# Reading a nanobody interface on an SseB domain

The target is an SseB protein N-terminal domain-containing protein from Bacillota, and the sequence here may be just one domain of it.

Target sequence: MLGIFIEKQDEESVVNFLETLLSHTVFIPVFKDGKPDILADMDGERFYPVFTQIEEAQDEYVDVQWEELPFPDVLDRLENIETVDAVVVNPFTENVRLPEELIRGLREQIKTM

Starting binder, a nanobody: QVQLQESGGGLVQPGGSLRLSCSASGSGFTVSSMGWYRQALGKQRELVANIMPGDILRYIDSVKGRFTISRDNAKNMVYLQMNSLKPEDTAVYFCNALVRDPGGNPLNDAYWGQGTQVTVSS

The target's site combines strand residues, including Leu39, Ala40, Asp41 and Phe47, with loops carrying Asp37, Met42, Gln58 to Val62, Pro91 and Phe92. Numbering runs sequentially along each chain, without an antibody scheme.

Every structure and binding effect described here is a computed prediction, not a measurement. Each trial alters the binder and is compared with the working design, the best one so far.

## The target's Ala40 strand and Glu60 loop

Trial 1. What does Leu57Met do? In the binder's CDR2, Leu57 forms a backbone-to-backbone hydrogen bond with the target's Ala40 and rests against Ala40, Asp41 and Met42.

Result: Predicted binding is about the same, so leucine stays. Methionine keeps the hydrogen bond and the contacts with Asp41 and Met42. A flexible hydrophobic chain of similar size seems to serve equally well.

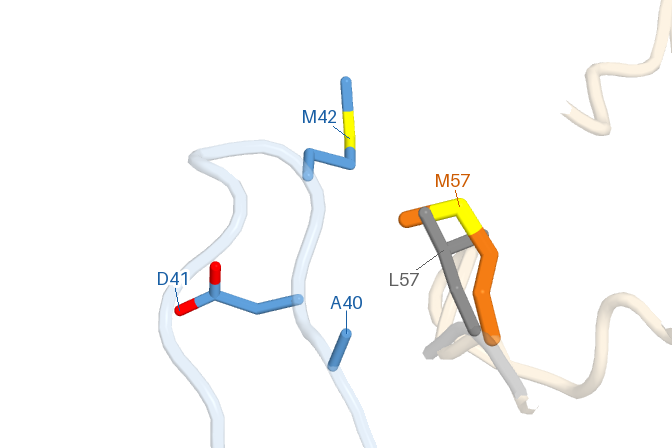
Leu57Met beside the target's Ala40, Asp41 and Met42, with the old side chain gray, the new one orange and target residues blue. The close-ups each come from a single predicted structure, whose polar contacts are dashed; the text follows the consensus of the predictions, so the two can differ.

Trial 2. Ser33, in CDR1, hydrogen-bonds to the target's Glu60. How does Ser33Trp fare?

Result: The variant is predicted to bind far worse, with no reliable placement on the target. Tryptophan probably cannot fit where a small hydroxyl meets the carboxylate.

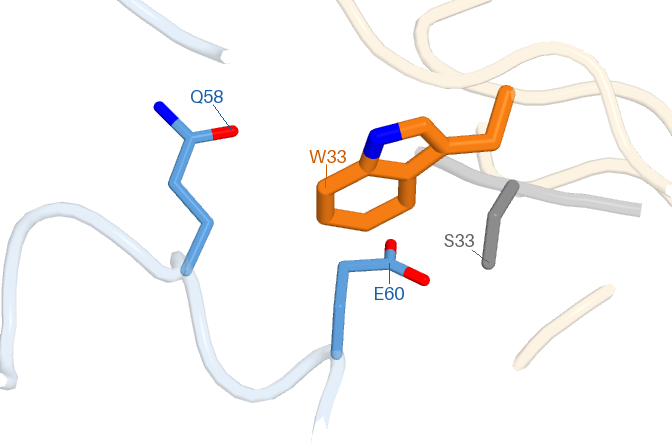
Ser33Trp with the target's Gln58 and Glu60.

Trial 3. What happens with Leu57Phe, at the residue lying along the target's Ala40, Asp41 and Met42?

Result: It is predicted to bind far worse, and its position on the target becomes uncertain. Since methionine is tolerated, the rigid ring is the likely problem, perhaps pushing the paired backbones apart.

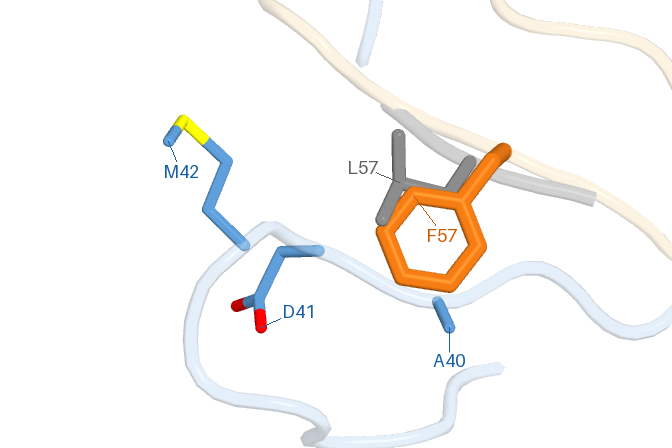
Leu57Phe with the target's Ala40, Asp41 and Met42.

Trial 4. How does Ser33Leu affect a position that hydrogen-bonds to the target's Glu60?

Result: This variant is predicted to bind far worse and finds no dependable binding mode. Leucine is smaller than tryptophan but still larger than serine, and its side chain offers no hydrogen bond.

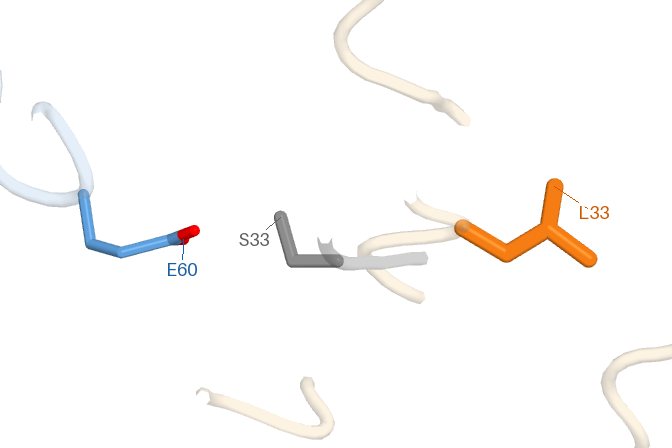
Ser33Leu laid onto the earlier design's pose, near the target's Glu60.

Trial 5. What comes of pairing Ser33Asn with Arg100Gly? Ser33 bonds to the target's Glu60, while Arg100, in CDR3, hydrogen-bonds to the backbone of the target's Gln58 and forms a salt bridge with Asp59.

Result: The pair is predicted to bind far worse, leaving no trustworthy complex. Asparagine is polar but may be too long, and glycine removes the positive charge facing an acidic loop. Either could be responsible.

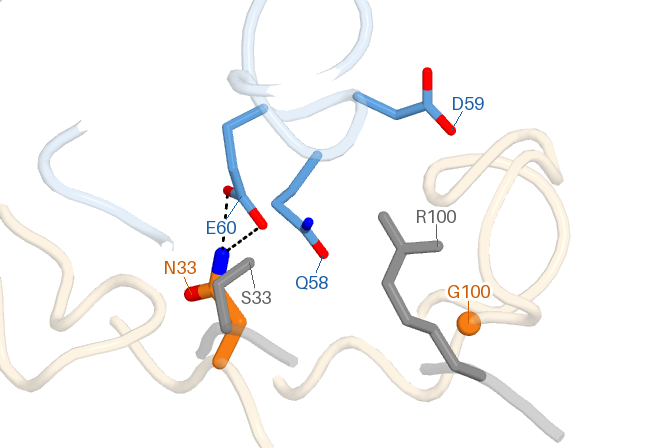
Ser33Asn and Arg100Gly with the target's Gln58, Asp59 and Glu60.

Trial 6. Leu57 pairs with the target's Ala40, and its neighbor Arg58 forms a salt bridge with the target's Asp37 while touching Leu39. What do Leu57Arg and Arg58Pro do together?

Result: They yield a design predicted to bind far worse, with no settled orientation. Proline cannot make the salt bridge and may distort the strand, though arginine at 57 could also contribute.

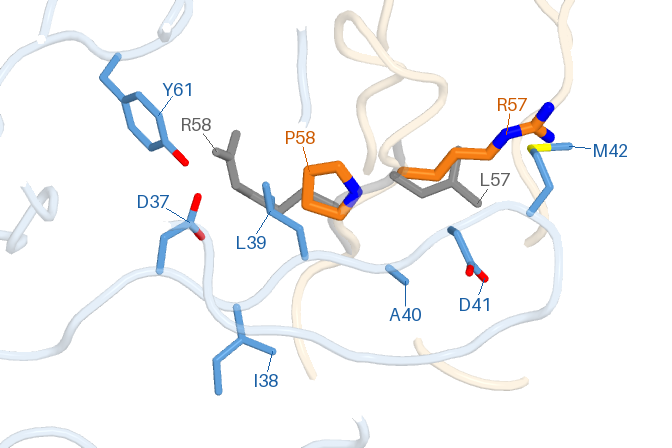
Leu57Arg and Arg58Pro laid onto the earlier design's pose, with the target's Asp37 to Met42 and Tyr61.

Trial 7. Ser32 in CDR1 also hydrogen-bonds to the target's Glu60. What is the effect of Ser32Ile?

Result: The design is predicted to bind far worse and cannot be placed reliably. As at position 33, a small hydroxyl seems to suit the carboxylate better than a bulky hydrocarbon.

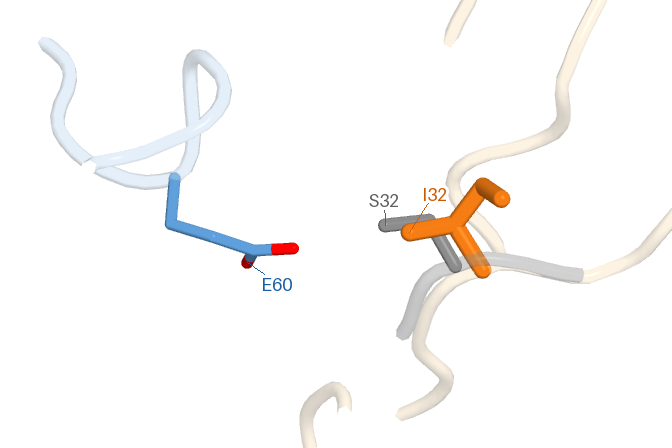
Ser32Ile with the target's Glu60.

Trial 8. How do Leu57Gly and Arg100Val fare? Leu57 lies along the target's Ala40 to Met42, and Arg100 engages Gln58 and Asp59.

Result: The combination is predicted to bind far worse, with an uncertain binding mode. Glycine gives up side-chain packing and valine gives up the charge, and their effects cannot be separated.

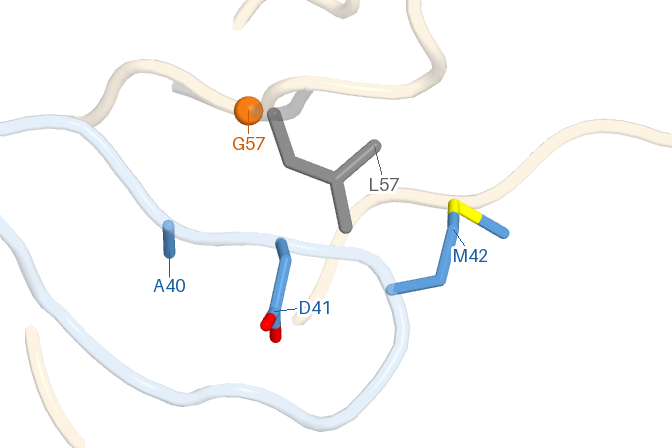
Leu57Gly with the target's Ala40, Asp41 and Met42.

## CDR3 and the tip of CDR2

Trial 9. Pro106, in CDR3, only grazes the target's Asp59. What does Pro106Val do?

Result: It is predicted to bind better, and Val106 enters the working design. Valine sits against Asp59. Its branched side chain may fill the space more fully, or removing proline may let the loop settle closer.

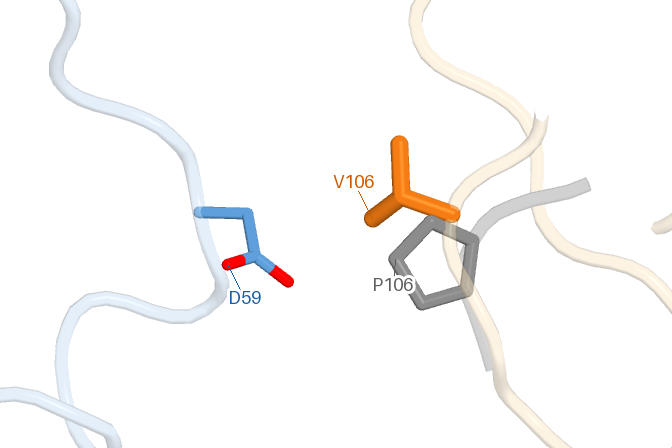
Pro106Val with the target's Asp59.

Trial 10. What follows from Pro53Leu with Arg100His? Pro53, in CDR2, rests against the target's Glu60 and Phe92, while Arg100 bonds to Gln58 and Asp59.

Result: This design is predicted to bind far worse, and no convincing complex emerges. Leucine may crowd the turn, while histidine is shorter than arginine and usually uncharged. Neither is tested alone.

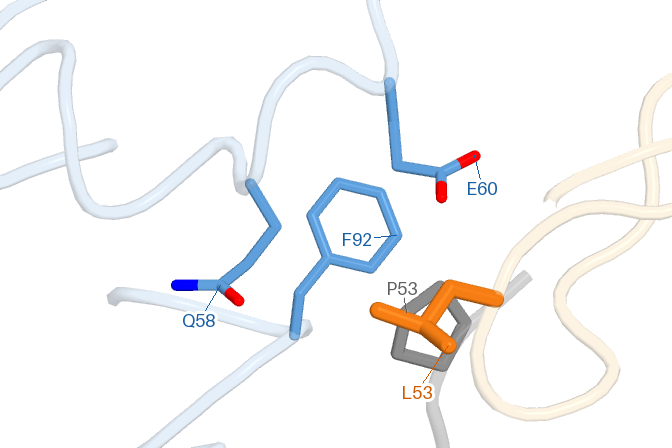
Pro53Leu with the target's Gln58, Glu60 and Phe92.

Trial 11. Asp55, in CDR2, leans on the target's Met42, and Arg58 contacts Asp37 and Leu39. How do Asp55Phe and Arg58Tyr fare?

Result: Together they give a variant predicted to bind far worse, without a reliable fit. Tyrosine cannot preserve the salt bridge to Asp37, a plausible cost, but the ring at 55 may share the blame.

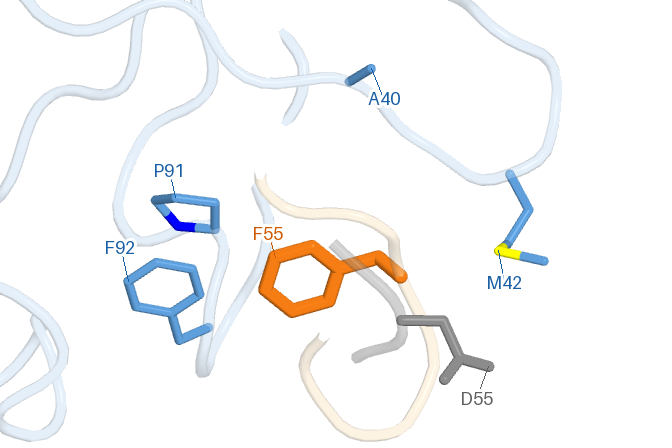
Asp55Phe laid onto the earlier design's pose, with the target's Ala40, Met42, Pro91 and Phe92.

Trial 12. What does Leu57Met do with Val106 present? Leu57 now touches the target's Ala40 and Met42, still bonding to the Ala40 backbone.

Result: Predicted binding is again essentially unchanged, and leucine is kept. Methionine touches Asp41 and Met42 and preserves the backbone bond, which may matter more than the choice between these side chains.

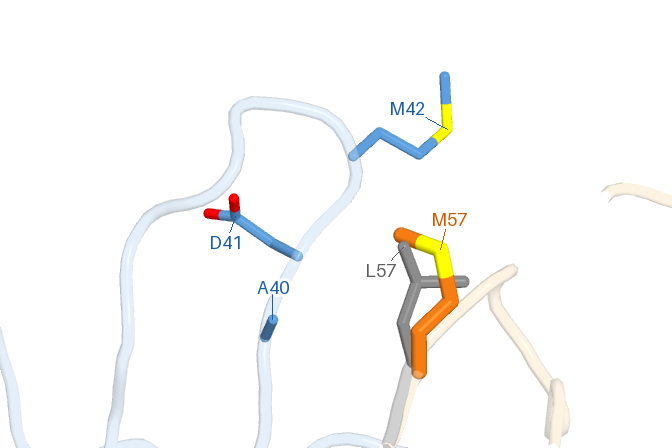
Leu57Met with the target's Ala40, Asp41 and Met42.

## The patch around the target's Phe47 and Pro91

Trial 13. Ile56, in CDR2, sits among the target's Leu39, Phe47, Pro91 and Phe92. What is the effect of Ile56Leu?

Result: The variant is predicted to bind worse. Leucine keeps Leu39, Phe47 and Phe92 and reaches Asp41, but loses Pro91. The binder's Met52 also leaves the target's Glu60, and Arg100 switches its salt bridge from Asp59 to Glu60. With volume unchanged, shape is the likely cause.

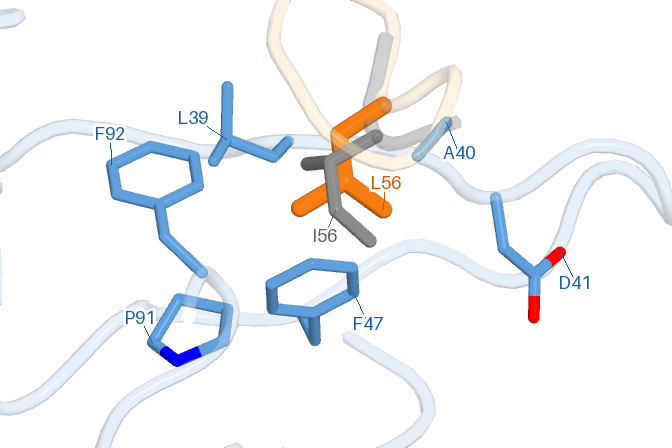
Ile56Leu with the target's Leu39, Ala40, Asp41, Phe47, Pro91 and Phe92.

Trial 14. What about Ile56Trp with Ala110Tyr? Ile56 occupies that same hydrophobic patch, and Ala110, in CDR3, has no steady contact with the target.

Result: The pair is predicted to bind better, and both substitutions join the working design. Trp56 keeps isoleucine's partners, adds the target's Ala40, Asp41, Val88 and Arg97, and hydrogen-bonds to the Pro91 backbone. Tyr110 meets the target's Val62. Elsewhere, the binder's Met52 loses Glu60, Arg58 loses Leu39, and Arg100 trades Asp59 for Glu60.

Tryptophan's broad ring and its NH donor seem well matched to this patch, but the gain belongs to the pair. The Arg100 switch also appears in trial 13, so it is no sign of improvement by itself.

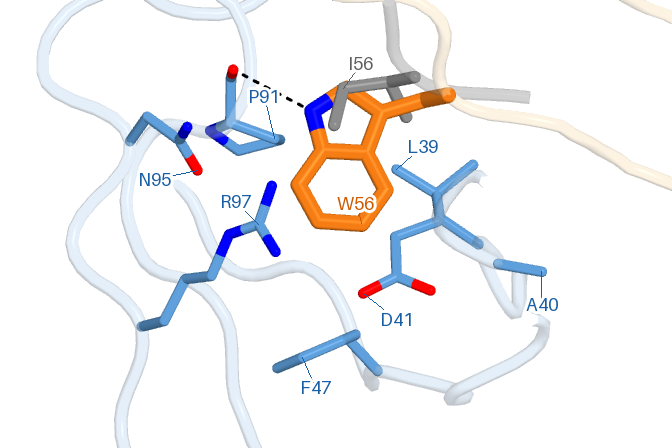
Ile56Trp with the target's Leu39, Ala40, Asp41, Phe47, Pro91, Asn95 and Arg97.

## CDR2 beside Met42, and the charged contacts

Trial 15. How does Asp55Phe fare alone, where aspartate leans on the target's Met42?

Result: It is predicted to bind worse. Phenylalanine still touches Met42, so the contacts do not explain the decline. Aspartate may simply suit this turn better.

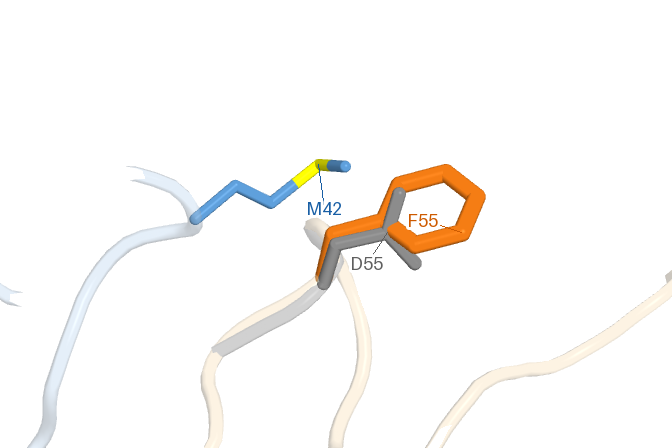
Asp55Phe with the target's Met42.

Trial 16. Pro53 now rests on the target's Glu60, and Asp55 on Met42. What do Pro53Gly and Asp55Asn do?

Result: The outcome is a design predicted to bind worse. Gly53 only brushes Glu60 and Phe92, as Asn55 does Ala40 and Met42. The binder's Met52 gains the target's Glu60 and Tyr61, but Ser33 loses its hydrogen bond to Glu60. A looser turn could account for this, though either substitution might contribute.

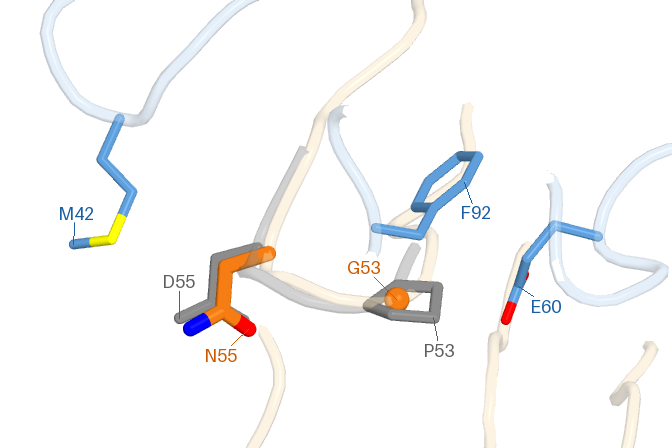
Pro53Gly and Asp55Asn with the target's Met42, Glu60 and Phe92.

Trial 17. What happens with Pro53Ser and Trp56Ile? Pro53 touches the target's Glu60, while Trp56 spans the Phe47 patch and bonds to the Pro91 backbone.

Result: This variant is predicted to bind far worse. Ser53 makes only faint contact with Glu60 and Phe92. Ile56 retreats to Leu39, Phe47, Pro91 and Phe92, without the hydrogen bond. The binder's Arg58 regains Leu39, but its Asp61 nears the target's like-charged Glu82, and Ser33 again loses Glu60.

That last loss also accompanies Gly53, suggesting that proline helps position the serine. The reduced coverage at 56 probably costs something too.

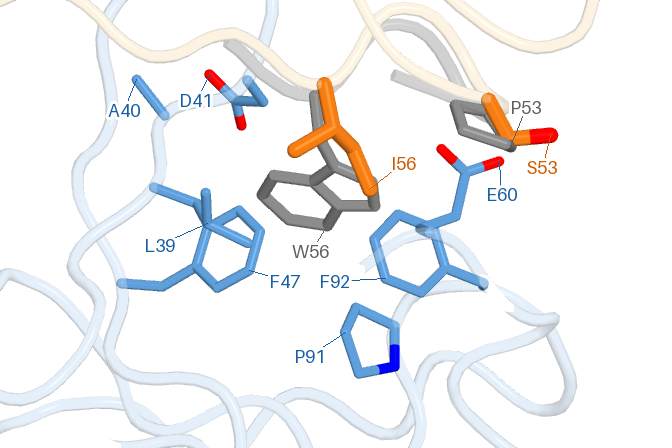
Pro53Ser and Trp56Ile with the target's Leu39, Ala40, Asp41, Phe47, Glu60, Pro91 and Phe92.

Trial 18. The binder's Arg58 forms a salt bridge with the target's Asp37. Arg100 lies against the target's Gln58, bonds to its backbone and pairs with Glu60. How do Arg58Lys and Arg100Glu fare?

Result: The design is predicted to bind far worse. Lys58 keeps the salt bridge and touches Leu39, whereas Glu100 makes no lasting contact. Val106 loses Asp59, while Met52 regains Glu60. Placing a negative charge beside an acidic loop is the likelier cause, although it is not isolated.

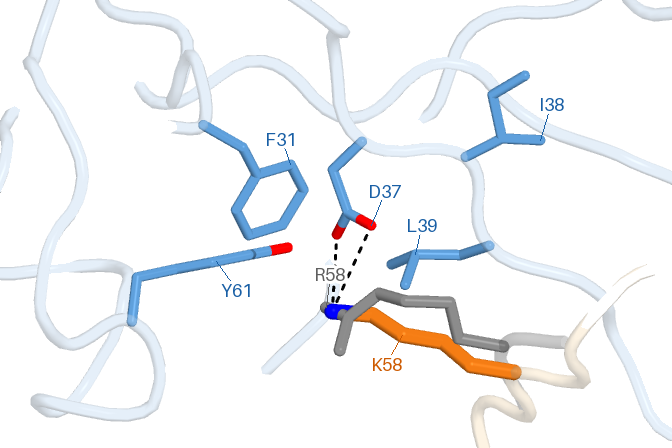
Arg58Lys with the target's Phe31, Asp37, Ile38, Leu39 and Tyr61.

## What this target wants from a binder

The best design overall comes from trial 14 and carries Ile56Trp, Pro106Val and Ala110Tyr. It is predicted to bind far better than the starting design, with a confidently modelled interface.

Final sequence: QVQLQESGGGLVQPGGSLRLSCSASGSGFTVSSMGWYRQALGKQRELVANIMPGDWLRYIDSVKGRFTISRDNAKNMVYLQMNSLKPEDTAVYFCNALVRDPGGNVLNDYYWGQGTQVTVSS

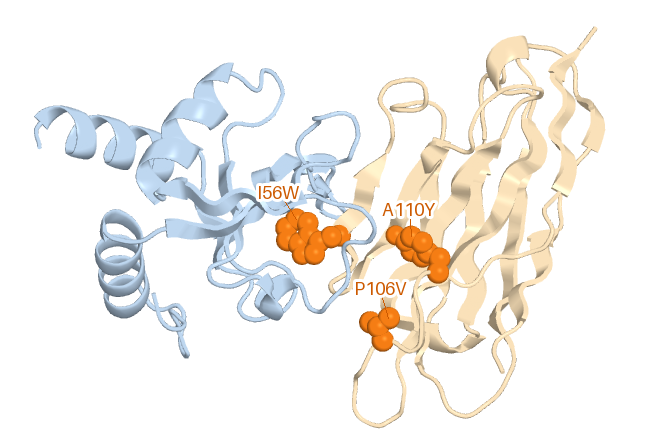
The whole final complex, with the target pale blue, the binder pale orange and side chains that differ from the start as orange spheres.

At the target's acidic loop, the predictions favor small hydroxyls at binder positions 32 and 33 for Glu60, and valine over proline at 106 against Asp59. They also favor keeping Arg100 and Pro53, although those are only ever replaced alongside another substitution.

At the hydrophobic patch, they favor tryptophan at 56, together with tyrosine at 110 against the target's Val62. Along the strand, they favor leucine or methionine at 57 with its backbone bond to Ala40, aspartate at 55 beside Met42, and probably a positive side chain at 58 for Asp37.

The predictions argue against bulky hydrophobic residues at 32 or 33, phenylalanine at 55 or 57, leucine at 56, and combinations that remove the positive charge at 58 or 100.